The target is Rho termination protein.

Target sequence: MYKVTTRFIDAGDDRRLYEVGDMYPRQGLTPSQERIKQLAGDNRFGKVYIELDEDLNEWTVKELKDLADRRGLEGYSGLKKAELVELLSDVK

Starting nanobody (VHH), numbered sequentially along the chain: QVQLQESGGGLVQAGGSLRLSCAASGSVSSVNVMTWYRQAPGKQREWVATMDQIFATFYASSVEGRFTLSRDNAKNTVYLQMNSLKPEDTAVYYCNLLDVRGNYWGQGTQVTVSS

This is the structural model for those sequences.
Amino acid sequence: MYKVTTRFIDAGDDRRLYEVGDMYPRQGLTPSQERIKQLAGDNRFGKVYIELDEDLNEWTVKELKDLADRRGLEGYSGLKKAELVELLSDVK
Amino acid sequence: QVQLQESGGGLVQAGGSLRLSCAASGSVSSVNVMTWYRQAPGKQREWVATMDQIFATFYASSVEGRFTLSRDNAKNTVYLQMNSLKPEDTAVYYCNLLDVRGNYWGQGTQVTVSS
């Protein structure tokens, strides 16, 4: 999960408005890795709209495994939630 | 207030190209998205392509690979480059701007693609 740090209108989600403090993505949206990178600052303006929510303990196991995959980590598929949180906190 | 003016429509043979322009005037918020829609006679309006505030682009599957969005920020203008046009692309094309203050529409520009 990500926290919105700069308001934006999400063209990838039917022009939904995200306000500062909202969680990204909304429930039911599966944005591409490229879209997440763009919103996190990998865009022509270097603007950051979303940042990783540092409270990984509130994330689901699926979300944590998806994050591990996005970071190019290996060996996480058999890890329990607490182990996933520790892995992702150390790499961050 | 924002006003939008489309231009660049016309008649073209199948396989040809056109470039549409949407010029925005007035006070536009930096948080905005610009979208092209199209509507053929007797059909519902159809989403074509959207550019967001960081110039990321999104396309309907029917036009992906053929249509390209670009933007000239100095002129506050978005362009839709339409290549490999087909008769089914025939429609009135509308520019839309949605920002945090409002939802604005242009008057439309006719595109006709002959076989």

All structures and binding effects described here are computed, not measured.

## Mutant 1

The binder swaps are p.Asp52Ala, p.Phe58Leu, p.Leu98Trp and p.Asp99His. In CDR2, Asp52 forms a salt bridge with target Arg35, and Phe58 lies against target Ala11, Gly12 and Arg35. In CDR3, Leu98 meets target Ile9 and Arg15, while Asp99 grazes Ile9.

If these swaps were made, predicted binding would fall far below that of the starting design. No reliable pose emerges. Losing the salt bridge may contribute, but the four effects cannot be separated.

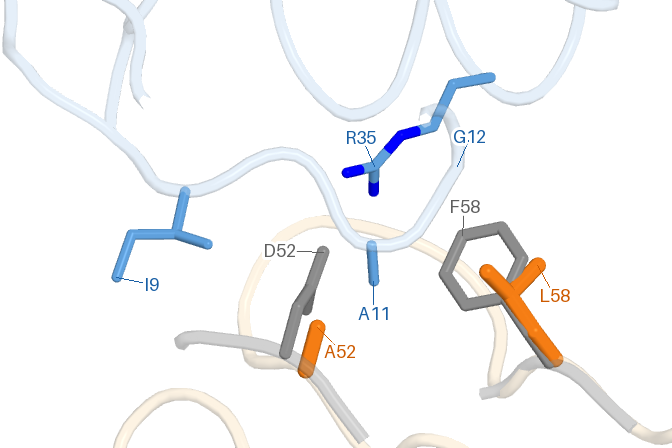
Swaps p.Phe58Leu and p.Asp52Ala overlaid on the starting pose, with old side chains gray, new ones orange, and target Ile9, Ala11, Gly12 and Arg35 blue. Throughout, dashed lines are the polar contacts of just the one model drawn; only those that persist from model to model count as bonds in the text.

## Mutant 2

This mutant pairs p.Val33Phe with p.Val100Asp. Val33 in CDR1 rests on target Ile9 and Arg15, and Val100 in CDR3 touches target Arg7.

Applied to the starting design, the pair strongly disfavors predicted binding. The binder cannot be placed with confidence. Phenylalanine may be too bulky for position 33, though either swap could be responsible.

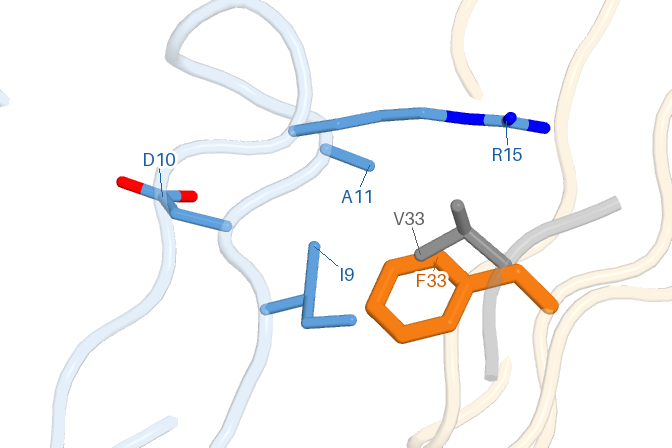
Swap p.Val33Phe beside target Ile9, Asp10, Ala11 and Arg15.

## Mutant 3

CDR2 takes p.Asp52Glu and p.Ile54Gly. Asp52 pairs with target Arg35, while Ile54 nestles among target Gln38, Asn43, Phe45 and Tyr49.

Versus the starting design, this mutant is predicted to bind worse. Its pose is uncertain. Glycine removes a hydrophobic side chain, and glutamate keeps the charge but may carry it too far out.

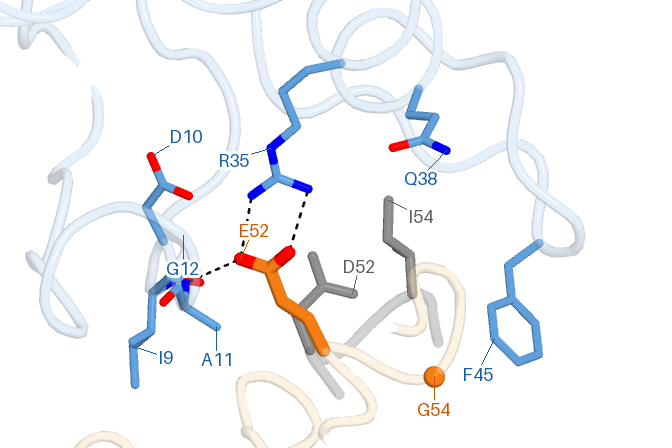
Swaps p.Asp52Glu and p.Ile54Gly near target Ala11, Arg35, Gln38 and Phe45.

## Mutant 4

The swaps p.Asn32Gln, p.Phe55Gly, p.Val100Ser and p.Asn103Tyr span all three CDRs. Phe55 leans on target Arg44 and Phe45, and Val100 on target Arg7. Asn32 and Asn103 only brush target Ile9 and Arg15, respectively.

The computed result is a large regression from the starting design. No dependable contacts remain to inspect. Stripping away nonpolar surface at positions 55 and 100 is one plausible cause.

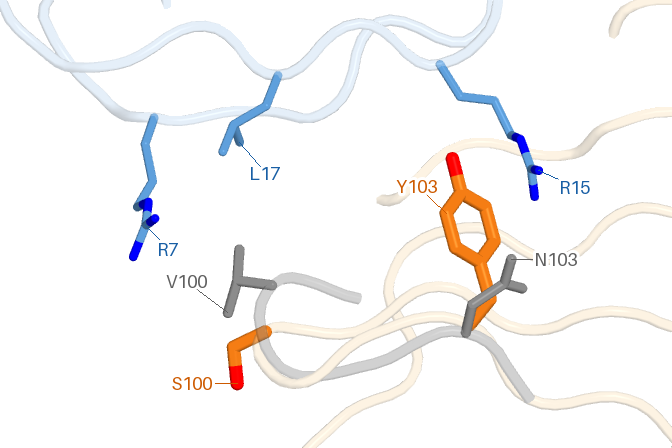
Swaps p.Val100Ser and p.Asn103Tyr overlaid on the starting pose, with target Arg7, Arg15 and Leu17.

## Mutant 5

Here p.Val33Arg accompanies p.Ile54Val. Val33 contacts target Ile9 and Arg15, and Ile54 sits in the patch around target Phe45 and Tyr49.

In this mutant, the modelled interaction is greatly weakened relative to the start, with no settled pose. The new arginine may repel target Arg15, and valine may fill its patch less completely than isoleucine.

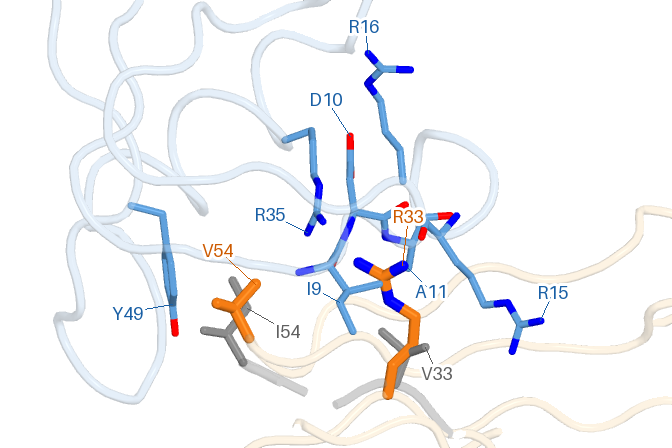
Swaps p.Ile54Val and p.Val33Arg overlaid on the starting pose, with target Ile9, Arg15, Arg35 and Tyr49.

## Mutant 6

CDR3 takes p.Leu98Pro and p.Asn103Thr. Leu98 lies against target Ile9 and Arg15, and Asn103 skims that same arginine.

If both swaps were made, the starting design's predicted binding would be compromised. The geometry is unresolved. Proline restricts the backbone and lacks an amide hydrogen, so it could distort the base of the loop.

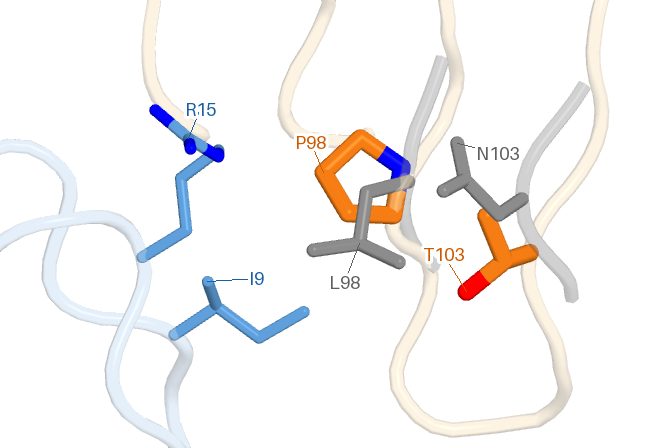
Swaps p.Leu98Pro and p.Asn103Thr beside target Ile9 and Arg15.

## Mutant 7

This mutant combines p.Asn32Lys in CDR1 with p.Leu98Phe, p.Val100Trp and p.Asn103Asp in CDR3. Leu98 meets target Ile9 and Arg15, and Val100 reaches only target Arg7. Asn32 and Asn103 graze target Ile9 and Arg15, respectively.

Applied to the starting design, the set favors predicted binding, and all four swaps carry forward as the best design so far.

Phe98 keeps leucine's contacts and adds target Leu17. Trp100 spreads across target Arg7, Phe8, Ile9, Leu17 and Glu19, hydrogen-bonding to the last. Asp103 forms a salt bridge with target Arg15, while Lys32 stays marginal. Elsewhere, binder Val31 loses its packing against target Phe8 and Ile9, and binder framework Arg71 comes near the like-charged target Arg44. Broader aromatic coverage and the new charge pair probably outweigh those costs, although no single swap can be credited.

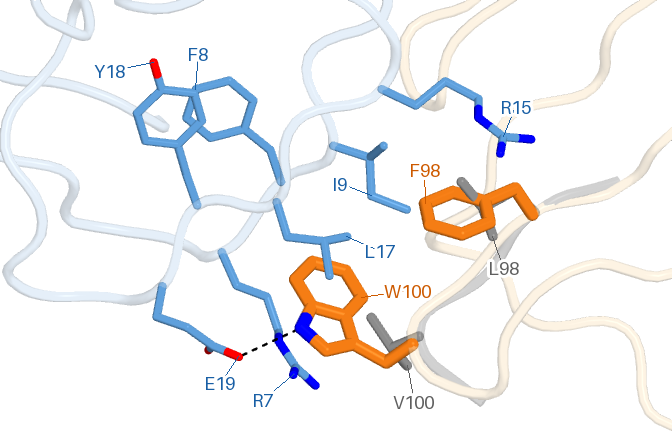
Swaps p.Val100Trp and p.Leu98Phe with target Arg7, Phe8, Ile9, Arg15, Leu17 and Glu19.

## Mutant 8

The swaps are p.Phe55Tyr and p.Arg101Asn. Phe55 in CDR2 rests on target Arg44 and Phe45, while Arg101 in CDR3 has no consistent target partner.

Versus the best design so far, this mutant is predicted to bind better, and both swaps are kept. Tyr55 has the same neighbours as before, Asn101 makes no stable contact, and binder Thr50 eases away from target Ala11. These contacts do not explain the gain. Removing a positive charge might help against this arginine-rich site.

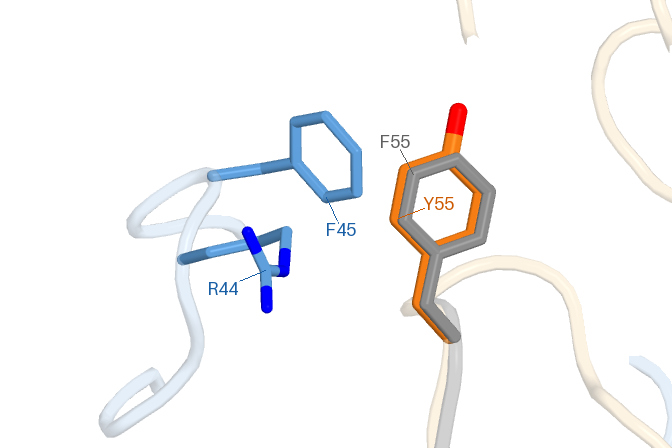
Swap p.Phe55Tyr beside target Arg44 and Phe45.

## Mutant 9

CDR2 takes p.Thr50Ser and p.Phe58Trp. Thr50 now just brushes target Ala11, and Phe58 covers target Ala11, Gly12 and Arg35.

The computed result is an improvement on the best design so far, and both swaps carry forward. Each new residue keeps its predecessor's partners. Binder Val31 regains target Phe8, and binder Val33 adds target Ala11. A larger ring with a smaller neighbour may let the binder seat more closely, but their contributions are not separated.

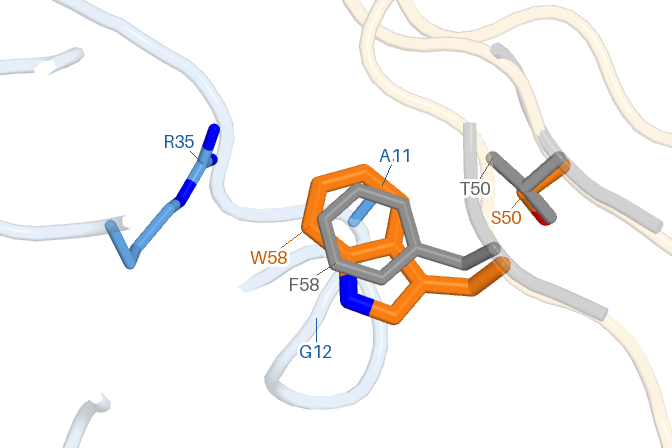
Swaps p.Phe58Trp and p.Thr50Ser beside target Ala11, Gly12 and Arg35.

## Mutant 10

This mutant pairs p.Trp58Tyr with p.Trp100Thr. Trp58 lies on target Ala11, Gly12 and Arg35, and Trp100 spans target Arg7, Phe8, Ile9, Leu17 and Glu19.

In this mutant, the modelled interaction is much weaker than in the best design so far. Tyr58 retains target Ala11 and Gly12 and hydrogen-bonds to Arg35. Thr100 keeps only target Arg7, and binder Phe98 loses target Leu17. The new hydrogen bond apparently cannot offset the shrunken CDR3 footprint.

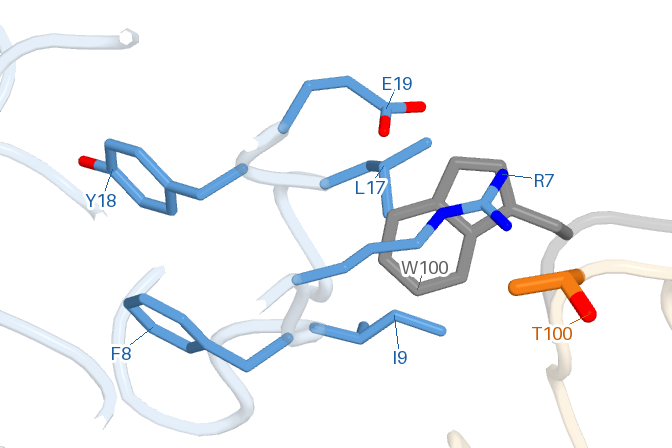
Swap p.Trp100Thr with target Arg7, Phe8, Ile9, Leu17 and Glu19.

## Mutant 11

Here p.Trp58Phe accompanies p.Trp100Thr. Trp58 covers the target's Ala11–Gly12 loop and Arg35, while Trp100 bridges the target strands bearing Ile9 and Leu17.

If these swaps were made in the best design so far, predicted binding would be severely compromised. Phe58 keeps tryptophan's partners, but Thr100 again reaches only target Arg7. Binder Phe98 loses target Leu17, and binder Val33 loses target Arg15. A large drop with either ring at position 58 suggests that Trp100 matters, though its swap is never tested alone.

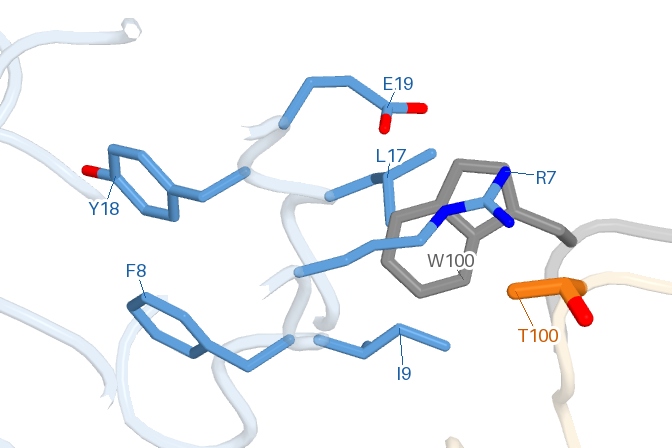
Swap p.Trp100Thr near target Arg7, Ile9, Leu17, Tyr18 and Glu19.

## Mutant 12

The swaps are p.Ser50Arg and p.Asp52Glu, both in CDR2. Ser50 lightly touches target Ala11, and Asp52 holds the salt bridge to target Arg35.

Applied to the best design so far, the pair strongly disfavors predicted binding. No trustworthy pose results. Arginine may crowd the interface and add unwelcome positive charge, while glutamate may misalign the salt bridge.

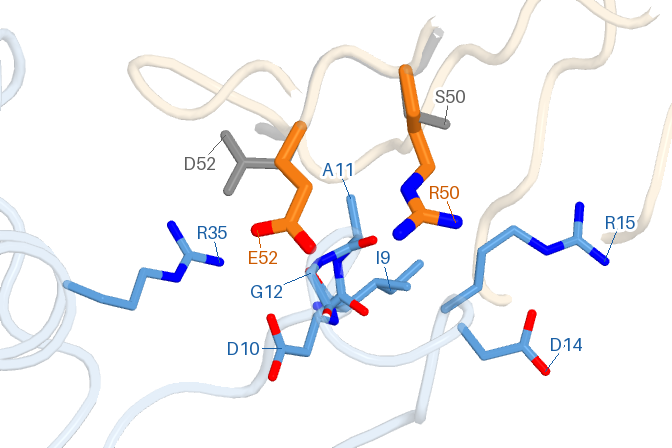
Swaps p.Asp52Glu and p.Ser50Arg overlaid on the earlier pose, with target Ala11, Gly12, Arg15 and Arg35.

## Mutant 13

CDR2 takes p.Tyr55Glu and p.Trp58Tyr. Tyr55 leans on target Arg44 and Phe45, and Trp58 on target Ala11, Gly12 and Arg35.

Versus the best design so far, this mutant is expected to bind worse. Yet Glu55 forms a salt bridge with target Arg44 and still touches Phe45, Tyr58 hydrogen-bonds to target Arg35, and binder Asp52 picks up target Ala11. Polar groups must shed water to pair, so these bonds may be worth less than the aromatic packing they replace.

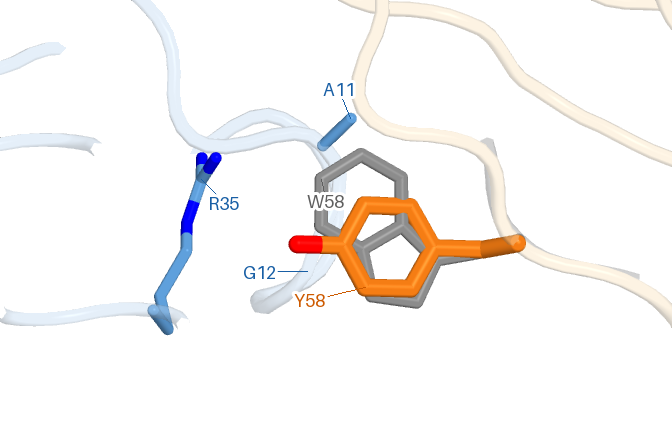
Swap p.Trp58Tyr beside target Ala11, Gly12 and Arg35.

## Mutant 14

This mutant combines p.Asp52Tyr and p.Trp100Val. Asp52 pairs with target Arg35, while Trp100 covers the surface around target Ile9 and Leu17 and hydrogen-bonds to Glu19.

The computed result is a steep regression from the best design so far, without a credible pose. Tyrosine lacks the charge for the salt bridge and valine lacks tryptophan's reach, so two separate anchors are probably lost together.

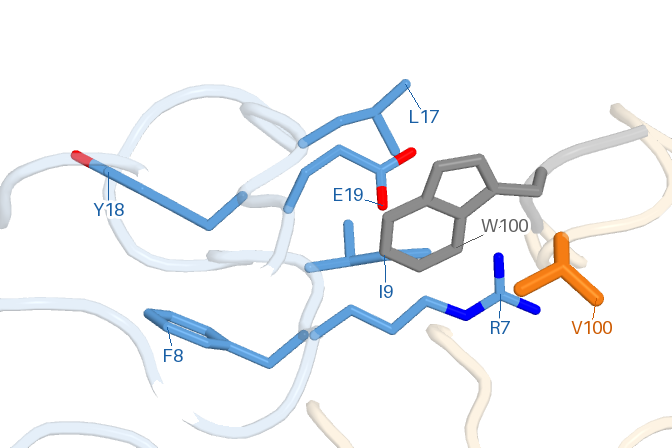
Swap p.Trp100Val overlaid on the earlier pose, with target Arg7, Phe8, Ile9, Leu17 and Glu19.

## Mutant 15

The swaps are p.Asp52His, p.Ile54Leu, p.Tyr55Lys and p.Asn96Ser. In CDR2, Asp52 engages target Arg35, Ile54 meets target Gln38, Asn43, Phe45 and Tyr49, and Tyr55 rests on target Arg44 and Phe45. In CDR3, Asn96 hydrogen-bonds to target Arg15.

In this mutant, the modelled interaction is far weaker than in the best design so far, and the binder's placement is unclear. Removing an acid near one target arginine while adding a base near another is a likely contributor.

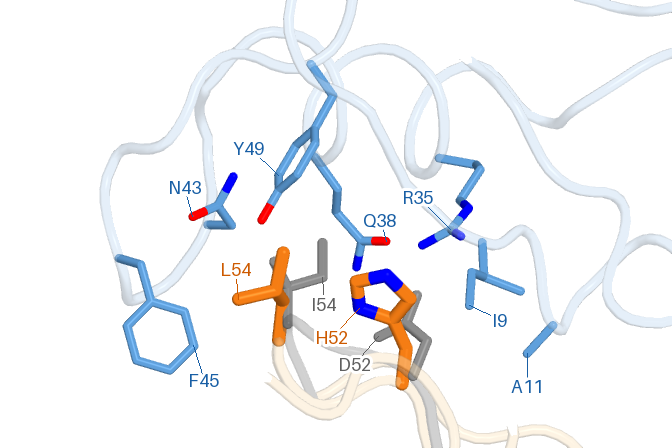
Swaps p.Ile54Leu and p.Asp52His overlaid on the earlier pose, with target Arg35, Gln38, Asn43, Phe45 and Tyr49.

## Mutant 16

Here p.Ile54Val and p.Tyr55Lys in CDR2 join p.Asn96Leu and p.Phe98His in CDR3. Ile54 and Tyr55 share the region around target Phe45. Asn96 hydrogen-bonds to target Arg15, and Phe98 lies against target Ile9, Arg15 and Leu17.

If all four swaps were made in the best design so far, predicted binding would drop sharply. No pose is reliable. Reduced hydrophobic packing, a lost hydrogen bond and lysine near target Arg44 could each play a part.

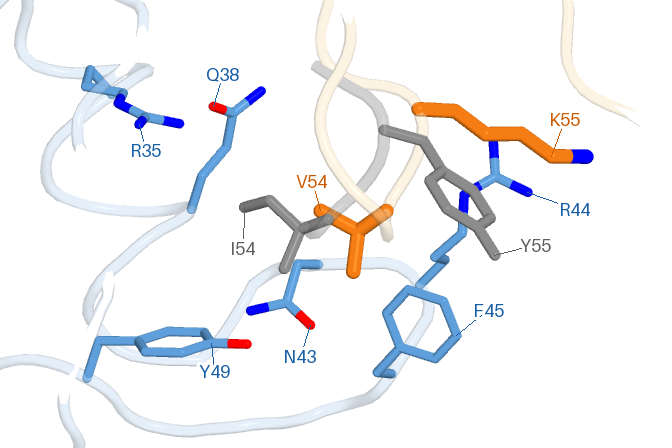
Swaps p.Ile54Val and p.Tyr55Lys overlaid on the earlier pose, with target Gln38, Asn43, Arg44, Phe45 and Tyr49.

## The best design and what the target favors

Mutant 9 is the best overall and is predicted to bind far better than the start, with a confidently modelled interface. It carries p.Asn32Lys, p.Thr50Ser, p.Phe55Tyr, p.Phe58Trp, p.Leu98Phe, p.Val100Trp, p.Arg101Asn and p.Asn103Asp.

Final sequence: QVQLQESGGGLVQAGGSLRLSCAASGSVSSVKVMTWYRQAPGKQREWVASMDQIYATWYASSVEGRFTLSRDNAKNTVYLQMNSLKPEDTAVYYCNLFDWNGDYWGQGTQVTVSS

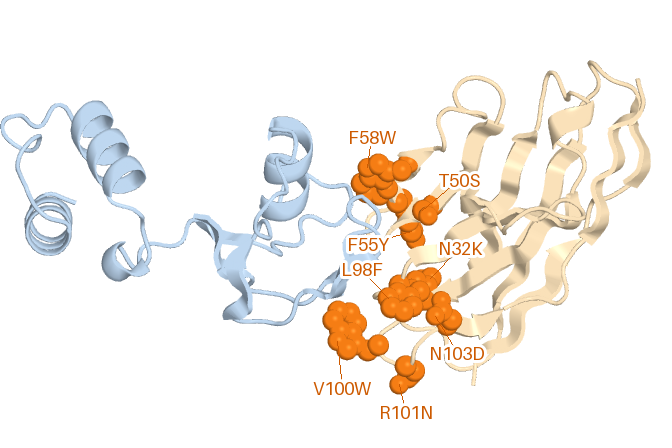
The whole final complex, with the target pale blue, the binder pale orange and side chains that differ from the start as orange spheres.

Because every mutant combines swaps, preferences at single positions are inferences. The predictions favor broad aromatic side chains on the binder: Trp100 and Phe98 over the target strands bearing Ile9 and Leu17, Trp58 against target Ala11, Gly12 and Arg35, and Tyr55 against target Arg44 and Phe45.

They also favor short acidic or polar partners for two target arginines: binder Asp52 for Arg35, and binder Asp103 and Asn96 for Arg15. The binder's aliphatic Val33 and Ile54 appear worth keeping, since every mutant altering either fares worse, as does every mutant altering Asp52. Binder Gln53, which hydrogen-bonds to the backbone of target Ile9, is untested, as is relieving the like-charge approach of binder Arg71 to target Arg44.

The predictions argue against positive charge at binder positions 33, 50 and 55, bulk at 33, glycine at 54 or 55, proline at 98 and small side chains at 100. They favor adding polar bonds alongside aromatic packing over trading that packing away to gain them.